Side-chain replacements in a nanobody against a Pseudomonas histidine phosphatase family protein

The target is a histidine phosphatase family protein from Pseudomonas: MPIRLSFICHARTEAQRLGRFPQDEPAESKSLEKAGQLATVLKKPVRILCAPETRTLQTAHALGSEIEIVPALEEYDFGDWRGQSLSDLQESTPQALADWLSNPYAAPHHGESVQDLCLRVGAWLDEFREEGHFAVVTHPFVIRAAILHALAASTASFNLIDIEPLAVVDLRFNERWRLRF

The starting design is a 124-residue nanobody: QVQLQESGGGLVQAGGSLRLSCAASGRTLRDLHMGWFRQAPGKEREFVAAVRGYSGATYYADSVKGRFTISRDNAKNTVFLQMNSLKPEDTAVYYCAGVGVSRGLRDPDNYDYWGKGTQVTVSS

Modelled complex:
């Protein structure tokens, strides 16, 4: 049963440009134009699965019109850190930040732990059984979790993966998930 | 479109137990993050417990941890709050709340759907 998921990181936001944790901000228009260009290189027809946030919906609409919302693909819950900058947290609560970065079970912001995120994304991947090629528009942290799941990699590698706006990460299922460049 | 209805409140002596229910309609619980909040007279609404839709992960306020358990029955589309070792300080109106997209589950302002509430009174 061949399945191909092309994970696509949402178009760039102001929060990413300014080094802030995400909130409800929209994607920037110049980056959405690039998302439209990406649509011309994707093989058609491609069904679109999309995380529920504004920035992912805008990106998905730039790719095509037949979009299915998937709640399991929602953004990592940053809790109290929503909208805050990494530099401000480094200054005001450096021990909480260090704990979060080194302990995948930590949730000092009262949101999700990295372990919680990896469990929900991995469960979604293992339950997904629709044959065909799907574009999956979601968030950098969700894509990191998907990569770790496909590789059976430790959560220690989570923060070693950088996902740029509009990056495409291809996962293929044939008896098991495989990452493909 | 989403409607929430609490039940199970009442009067109980300190040390006793109650089980609150929240029946949801309009969306499946797997698609909703659900929370329990409470409000005592003259106080702001405070977080009690939450459960995430897809993963089922649970979270508790420090004041209830170890005494209260949030759970759900997906077949009945119902969320529960089992409250054990009740104290007079637990006296409040308890509200069930839901949201489709998590923005932090401890803040009542982040929830879109609310029940009407059910009174819990713990006597000494």
């Amino acid at each position: 049963m061949p399945i191909r998921l092309s994970f696509i990181c949402h178009a760039r936001t102001e929060a990413q440009r300014l080094g802030r944790f995400p909130q409800d901000e929209p994607a920037e228009s110049k980056s959405l134009e690039k998302a439209g260009q990406l649509a011309t290189v994707l093989k058609k027809p491609v069904r679109i699965l999309c995380a529920p946030e504004t920035r992912t919906l805008q990106t998905a609409h730039a790719l095509g019109s037949e979009i299915e919302i998937v709640p399991a693909l929602e953004e990592y819950d940053f809790g109290d850190w929503r909208g805050q900058s990494l530099s401000d947290l480094q200054e005001s609560t450096p021990q909480a930040l260090a704990d979060w970065l080194s302990n995948p079970y930590a949730a000092p912001h009262h949101g999700e732990s990295v372990q919680d995120l990896c469990l929900r994304v991995g469960a979604w991947l293992d339950e997904f059984r629709e044959e065909g090629h799907f574009a999956v528009v979601t968030h950098p942290f969700v894509i990191r979790a998907a990569i770790l799941h496909a590789l059976a990699a430790s959560t220690a590698s989570f923060n070693l993966i950088d996902i740029e706006p509009l990056a495409v990460v291809d996962l293929r299922f044939n008896e098991r998930w495989r990452l493909r460049f | 479109q989403v409607q929430l209805q609490e039940s199970g409140g009442g009067l109980v002596q300190a040390g006793g137990s109650l089980r609150l229910s929240c029946a949801a309609s309009g969306r499946t619980l797997r698609d909703l993050h659900m929370g329990w909040f409470r409000q005592a007279p003259g106080k702001e609404r405070e977080f009690v417990a939450a459960v995430r839709g897809y993963s089922g992960a649970t979270y508790y306020a420090d004041s209830v941890k170890g005494r209260f358990t949030i759970s759900r029955d997906n077949a009945k589309n119902t969320v529960f709050l089992q409250m054990n070792s009740l104290k007079p300080e637990d006296t409040a109106v308890y509200y069930c709340a839901g949201v489709g997209v998590s923005r932090g589950l401890r803040d009542p302002d982040n929830y879109d759907y609310w029940g009407k509430g059910t009174q819990v009174t713990v006597s000494s």

All structures and binding effects described here are computed, not measured. Numbering runs sequentially along each chain and follows no antibody scheme.

All three binding loops reach a target surface rich in acidic residues. In CDR1, Arg30 forms a salt bridge with target Glu127, Asp31 rests on target Pro71, and His33 hydrogen-bonds to target Glu74. In CDR2, Arg52 pairs with target Asp77, Tyr54 lies against target Ala72, Ala123 and Trp124, and Tyr59 hydrogen-bonds to target Asp116. CDR3 makes its contacts between Val101 and Arg106. This design is the first incumbent, the best so far, on which each variant is built and against which it is judged.

The first variant is Arg30Ser + Val101Ile. Arg30 pairs with target Glu127, and Val101 sits against target Pro52 and Glu53. Binding-wise, the variant is predicted to be impaired. Ser30 has no stable partner, and Ile101 keeps only Pro52. The missing salt bridge is a plausible cause, though either replacement could contribute. Neither is kept.

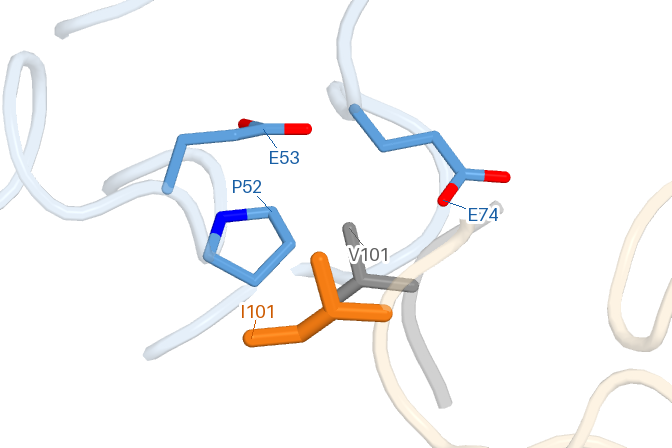
Val101Ile near target Pro52, Glu53 and Glu74, with the old side chain gray, the new one orange and target residues blue. These views use one predicted model apiece and draw its polar contacts as dashes; the text counts only contacts that most of the models share.

Ser102Ala + Arg103Asn alters two CDR3 neighbors. Ser102 hydrogen-bonds to target Asp77 and, through its backbone, to target Glu74. Arg103 pairs with target Asp24 while lying against the like-charged target Arg82. The predicted effect is strongly affinity-reducing. The variant has no reliable placement on the target, perhaps because two adjacent polar anchors go at once. It is dropped.

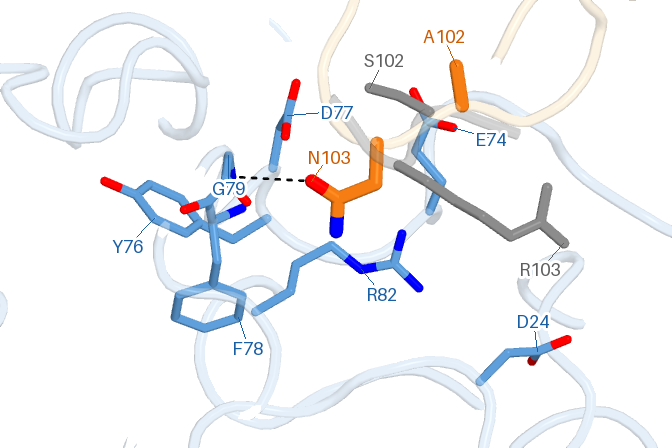
Ser102Ala + Arg103Asn, with target Asp24, Glu74, Asp77 and Arg82 among the surrounding residues.

Arg103Asn + Asp107Gln replaces the same arginine along with a CDR3 aspartate that has no steady contact. Predicted binding goes down. Asn103 packs against and hydrogen-bonds to target Arg82 but loses target Asp24, while Gln107 only grazes target Asp80. Relieving the repulsion between arginines may not repay the lost salt bridge. The incumbent stands.

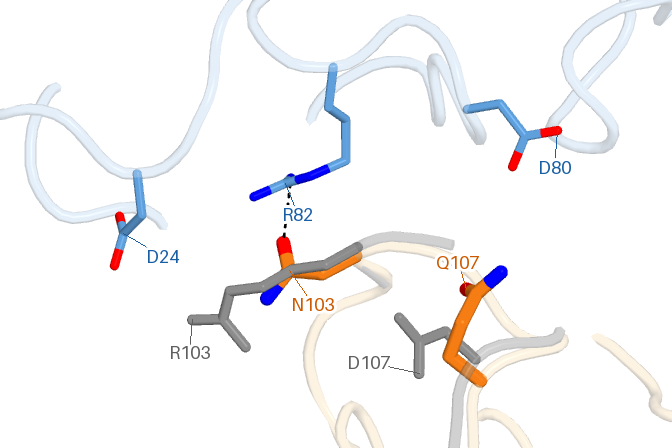
Arg103Asn + Asp107Gln near target Asp24, Asp80 and Arg82.

Ala57Lys lengthens a CDR2 residue that makes no lasting contact. Once it is in the sequence, affinity is expected to be higher. Lys57 lies against target Asp116 and forms a salt bridge with it. Nearby, binder Tyr54 gains packing with target Arg120 and a hydrogen bond to the backbone of target Trp124. The long cationic side chain apparently reaches a carboxylate that alanine cannot. This variant becomes the incumbent.

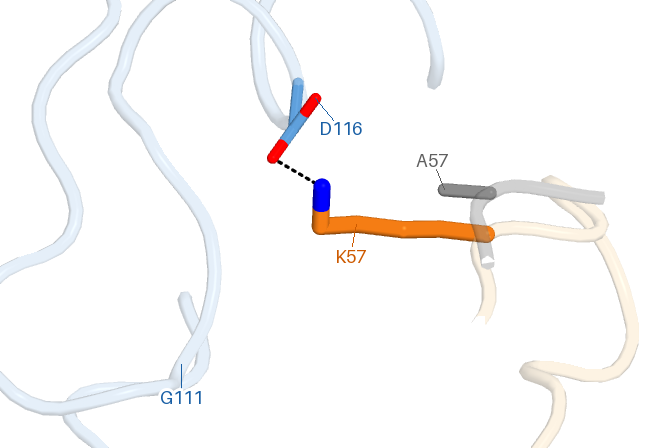
Ala57Lys near target Gly111 and Asp116.

Val101Phe + Arg106Leu changes the CDR3 valine beside target Pro52 and Glu53 and the arginine resting on target His110. Against the target, the variant shows a predicted gain in affinity. Phe101 keeps both partners and adds target Asp24 and Glu74, Leu106 still rests on His110, and binder Tyr59 gains a hydrogen bond to the backbone of target Gly111. The broad ring probably fills more of the surface, although the credit belongs to the pair. Both replacements are carried forward.

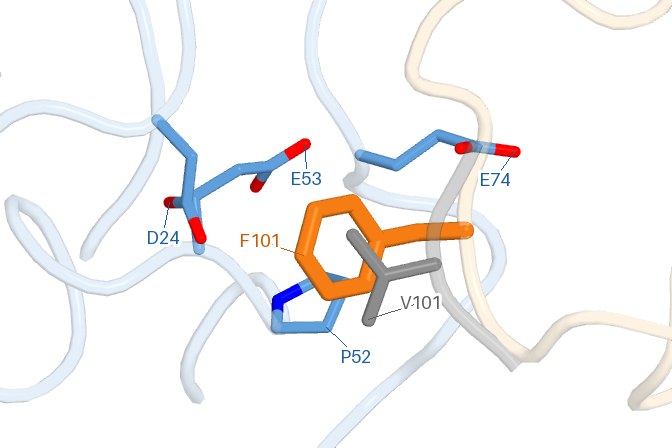
Val101Phe among target Asp24, Pro52, Glu53 and Glu74.

Ser102Ala, alone this time, removes the hydroxyl that bonds to target Asp77. Binding is modelled as impaired. Ala102 keeps its backbone bond to target Glu74 but merely packs against Asp77. Binder Gly104 gains a backbone bond to Asp77, while binder His33 loses packing with Glu74 and binder Arg103 loses a backbone bond to target Arg82. A carboxylate is likely better served by a hydroxyl than by a methyl group. Serine stays.

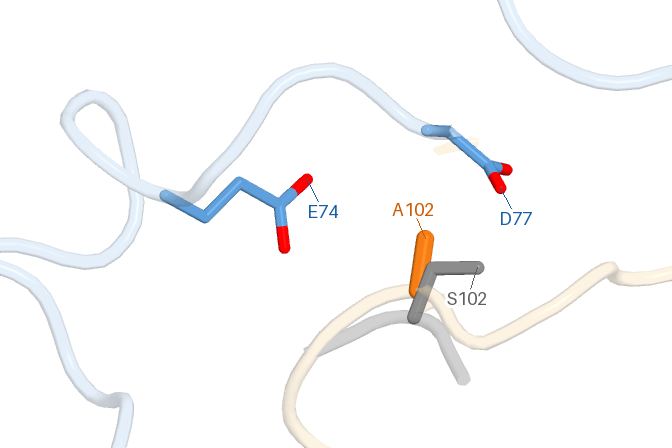
Ser102Ala beside target Glu74 and Asp77.

Arg30Ser + Phe101Ile replaces the partner of target Glu127 and the ring lying across target Asp24, Pro52, Glu53 and Glu74. The prediction marks this pair as sharply affinity-reducing. No dependable bound arrangement emerges. Giving up a salt bridge and a broad packing contact together may leave too little to hold the nanobody in place. The incumbent is unchanged.

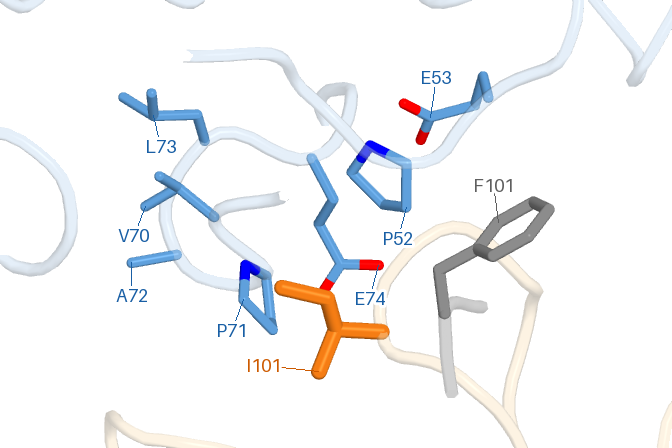
Phe101Ile, with the variant laid onto the earlier design's pose, near target Pro52, Glu53, Pro71 and Glu74.

In Arg52Leu + Leu106Arg, the outgoing CDR2 arginine now bridges target Glu74, Asp77 and Glu112, despite the nearby positive charge of target Arg120. The outgoing leucine rests on target His110. Predicted binding goes far down. Leu52 keeps only packing with Glu112, and Arg106 takes over the His110 contact. Binder Tyr59 and Ser102 lose their bonds to target Gly111 and Asp77, respectively. Leaving three carboxylates without their cation is the likelier cost, though the reversal at 106 may add to it. Both replacements are discarded.

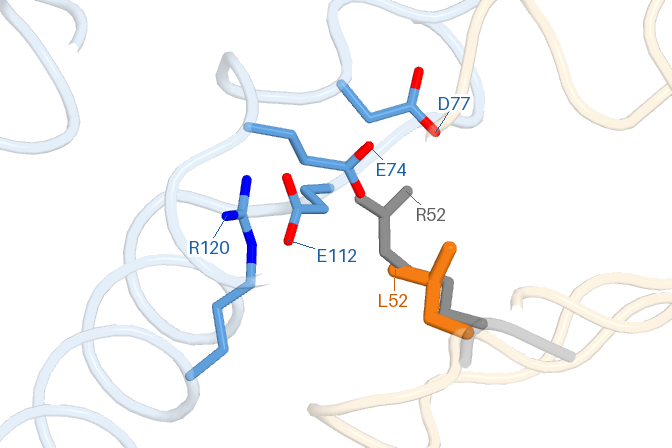
Arg52Leu among target Glu74, Asp77, Glu112 and Arg120.

Arg30Trp puts an aromatic side chain in place of the salt bridge to target Glu127. With it in the sequence, affinity is expected to be much lower. The complex cannot be modelled with confidence. Since this replacement comes alone, position 30 matters in its own right, presumably because bulk cannot stand in for positive charge. Arginine is retained.

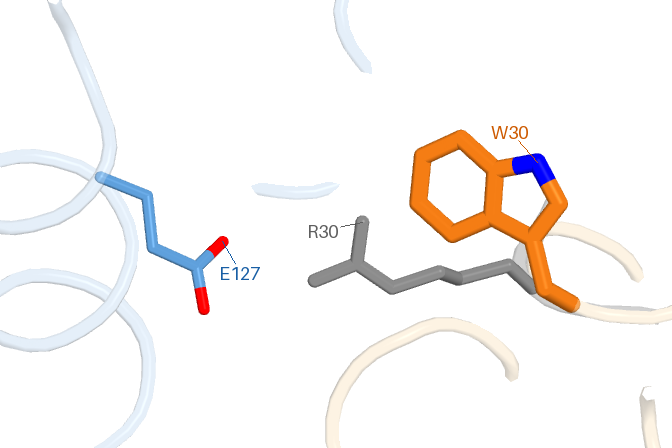
Arg30Trp beside target Glu127.

Lys57Asn + Phe101Leu shortens the lysine paired with target Asp116 and removes the ring beside target Pro52. The computed result is a large loss in affinity. The binding position is uncertain, so no new contacts can be described. Asparagine lacks the charge and leucine the flat face of the residues they replace, and either loss could matter. The variant is set aside.

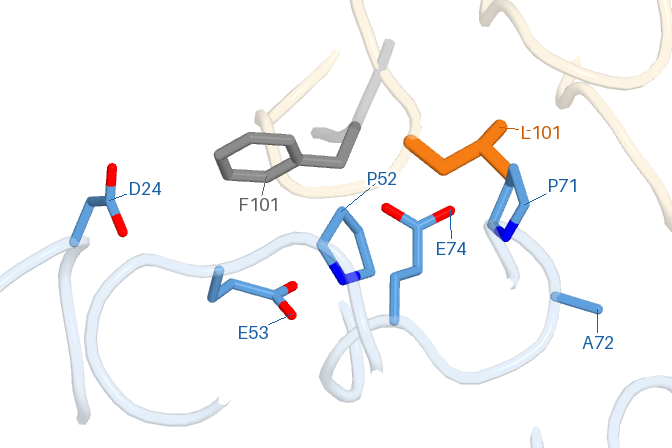
Phe101Leu, with the variant laid onto the earlier design's pose, near target Asp24, Pro52, Glu53 and Glu74.

Arg30Ile + Leu105Ile changes the partner of target Glu127 and a CDR3 leucine that just brushes target Asp77. Binding-wise, the variant is predicted to be severely impaired. Ile30 finds no steady contact, Ile105 brushes Asp77 as before, and binder Arg52 gains packing there. The lost salt bridge is the more likely cause, in keeping with the other variants at position 30. Neither replacement is adopted.

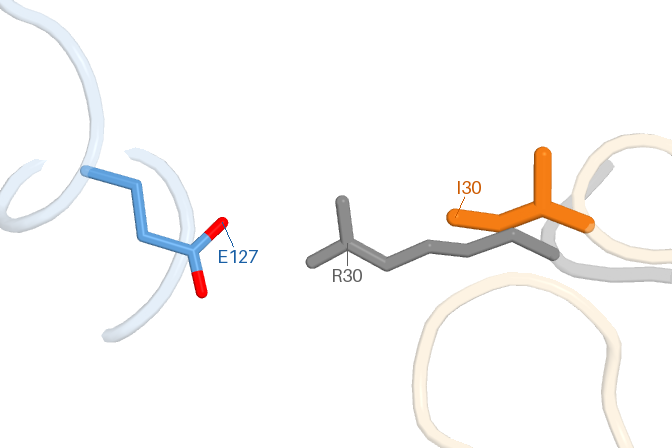
Arg30Ile beside target Glu127.

Leu106Asn makes the residue on target His110 smaller and polar. Its predicted effect is affinity-reducing. Asn106 leaves the histidine and only skims target Asp80, and binder Tyr59 loses its bond to target Gly111. Leucine and arginine both cover His110, so asparagine may offer too little nonpolar surface. Leucine remains.

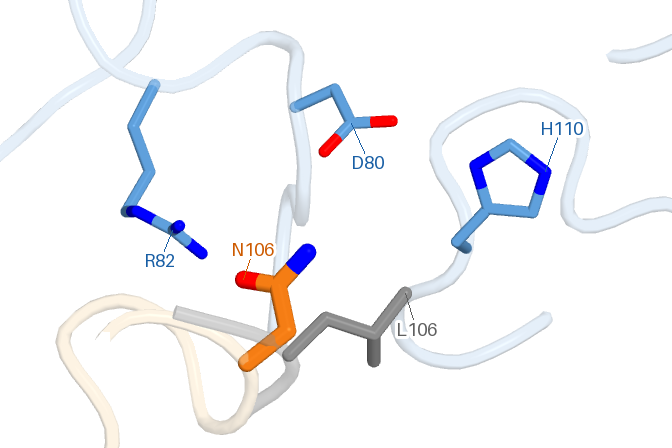
Leu106Asn near target Asp80, Arg82 and His110.

Arg103Pro replaces a residue whose contact at this stage is a backbone hydrogen bond to target Arg82. Predicted binding drops steeply. Pro103 hardly meets Arg82, binder His33 and Phe101 both lose packing with target Glu74, and binder Tyr59 loses its bond to target Gly111. The spread of these losses suggests that proline's ring distorts CDR3 and shifts its neighbors. The incumbent holds.

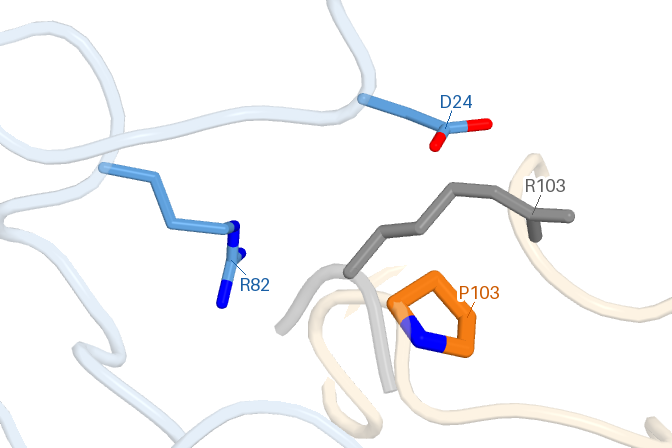
Arg103Pro near target Asp24 and Arg82.

Asp107Gln + Asn110Thr changes two CDR3 residues, neither in steady contact with the target. Once both are in the sequence, affinity is expected to be higher. Gln107 lightly touches target Asp80 and Thr110 has no stable partner, so the contacts do not explain the gain. Removing a negative charge near Asp80 may help, but Asp107Gln is not isolated here, and it also appears in the weaker variant with Arg103Asn. The pair joins the incumbent.

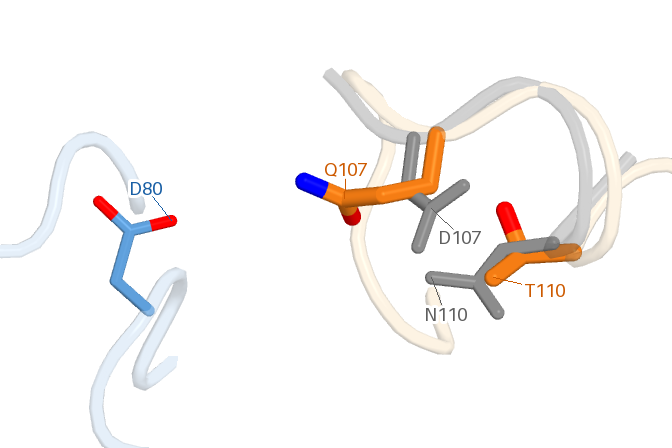
Asp107Gln + Asn110Thr, shown with target Asp80.

Tyr59Ser shrinks the CDR2 residue that packs against target Gly111 and bonds to its backbone. The variant shows a large predicted loss in affinity. Ser59 makes no lasting contact. Binder Arg52 moves away from target Arg120 and packs against target Asp77, but loses its salt bridges to target Glu74 and Glu112. The tyrosine seems both to carry a hydroxyl out to the target and to help position Arg52. It stays.

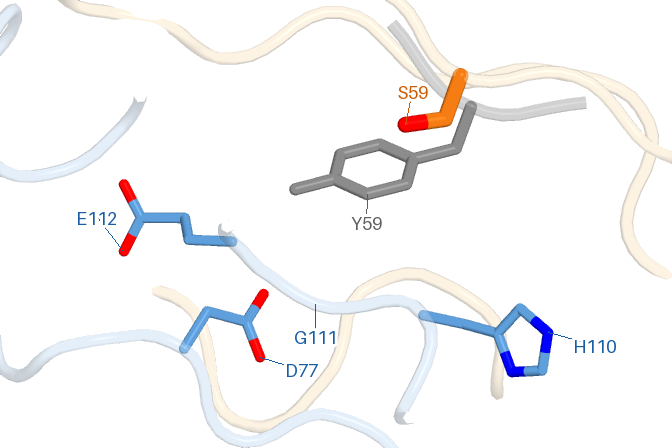
Tyr59Ser near target Asp77, His110, Gly111 and Glu112.

Gly100Ile + Ser102Ala adds bulk at a CDR3 glycine with no steady contact and removes the hydroxyl bonded to target Asp77. Binding is computed to be heavily impaired. Ile100 scarcely reaches target Glu74, and Ala102 and Gly104 behave as they do with Ser102Ala alone. Binder His33, Tyr54 and Phe101 lose packing with target Glu74, Arg120 and Asp24, respectively. The drop exceeds that of Ser102Ala in the earlier incumbent, hinting that isoleucine also crowds the loop. The variant is dropped.

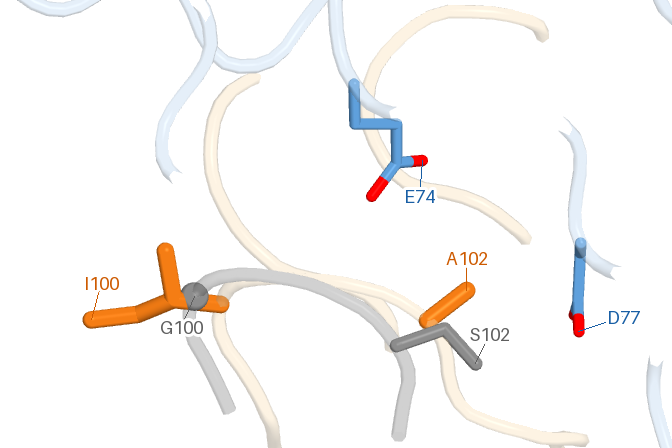
Gly100Ile + Ser102Ala near target Glu74 and Asp77.

Tyr54Trp + Lys57His alters two CDR2 contacts. Tyr54 packs against target Ala72, Arg120 and Trp124 and hydrogen-bonds to target Glu127 and the Trp124 backbone, while Lys57 pairs with target Asp116. The pair is predicted to be strongly affinity-reducing. Trp54 packs against Ala72, Trp124 and Glu127 but makes neither hydrogen bond, and His57 has only a glancing contact with Asp116. Packing alone probably cannot replace these polar interactions, though the share of each replacement is unknown. Neither is kept.

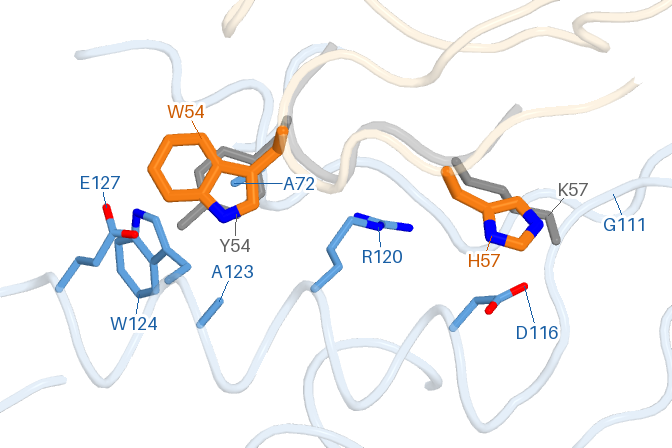
Tyr54Trp + Lys57His near target Ala72, Asp116, Arg120, Trp124 and Glu127.

The best design overall carries Ala57Lys + Val101Phe + Arg106Leu + Asp107Gln + Asn110Thr. Its interface is confidently modelled, and it is predicted to bind far better than the starting design.

Its sequence is: QVQLQESGGGLVQAGGSLRLSCAASGRTLRDLHMGWFRQAPGKEREFVAAVRGYSGKTYYADSVKGRFTISRDNAKNTVFLQMNSLKPEDTAVYYCAGVGFSRGLLQPDTYDYWGKGTQVTVSS

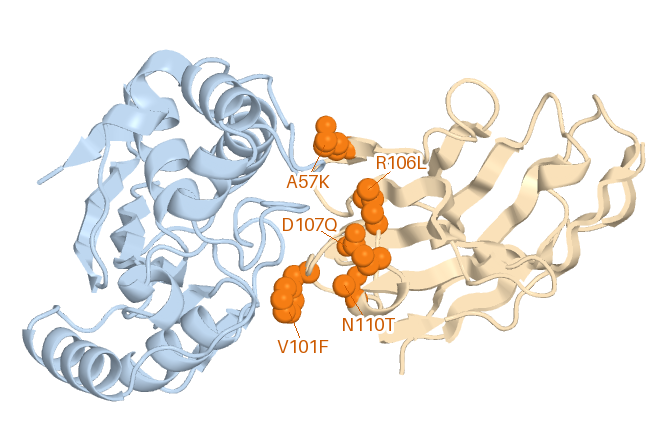
The whole final complex, with the target pale blue, the binder pale orange and the side chains that differ from the start as orange spheres.

Against this target, the predictions favor long positive side chains facing the carboxylates: binder Arg30 at target Glu127, Lys57 at target Asp116, and Arg52 among target Glu74, Asp77 and Glu112. They favor hydroxyls with the appropriate reach: Tyr54 at target Glu127 and Trp124, Tyr59 at target Gly111, and Ser102 at target Asp77. Packing appears best served by an aromatic ring at binder 101, over target Pro52, and leucine at 106, on target His110. The support for positions 52, 54 and 101 comes only from paired replacements, as does that for Gln107 and Thr110.

The predictions argue against neutralizing the salt-bridging residues, shortening Tyr59, removing the Ser102 hydroxyl, or placing asparagine at 106. They also favor keeping Arg103, with proline especially costly there, and more tentatively keeping glycine at 100.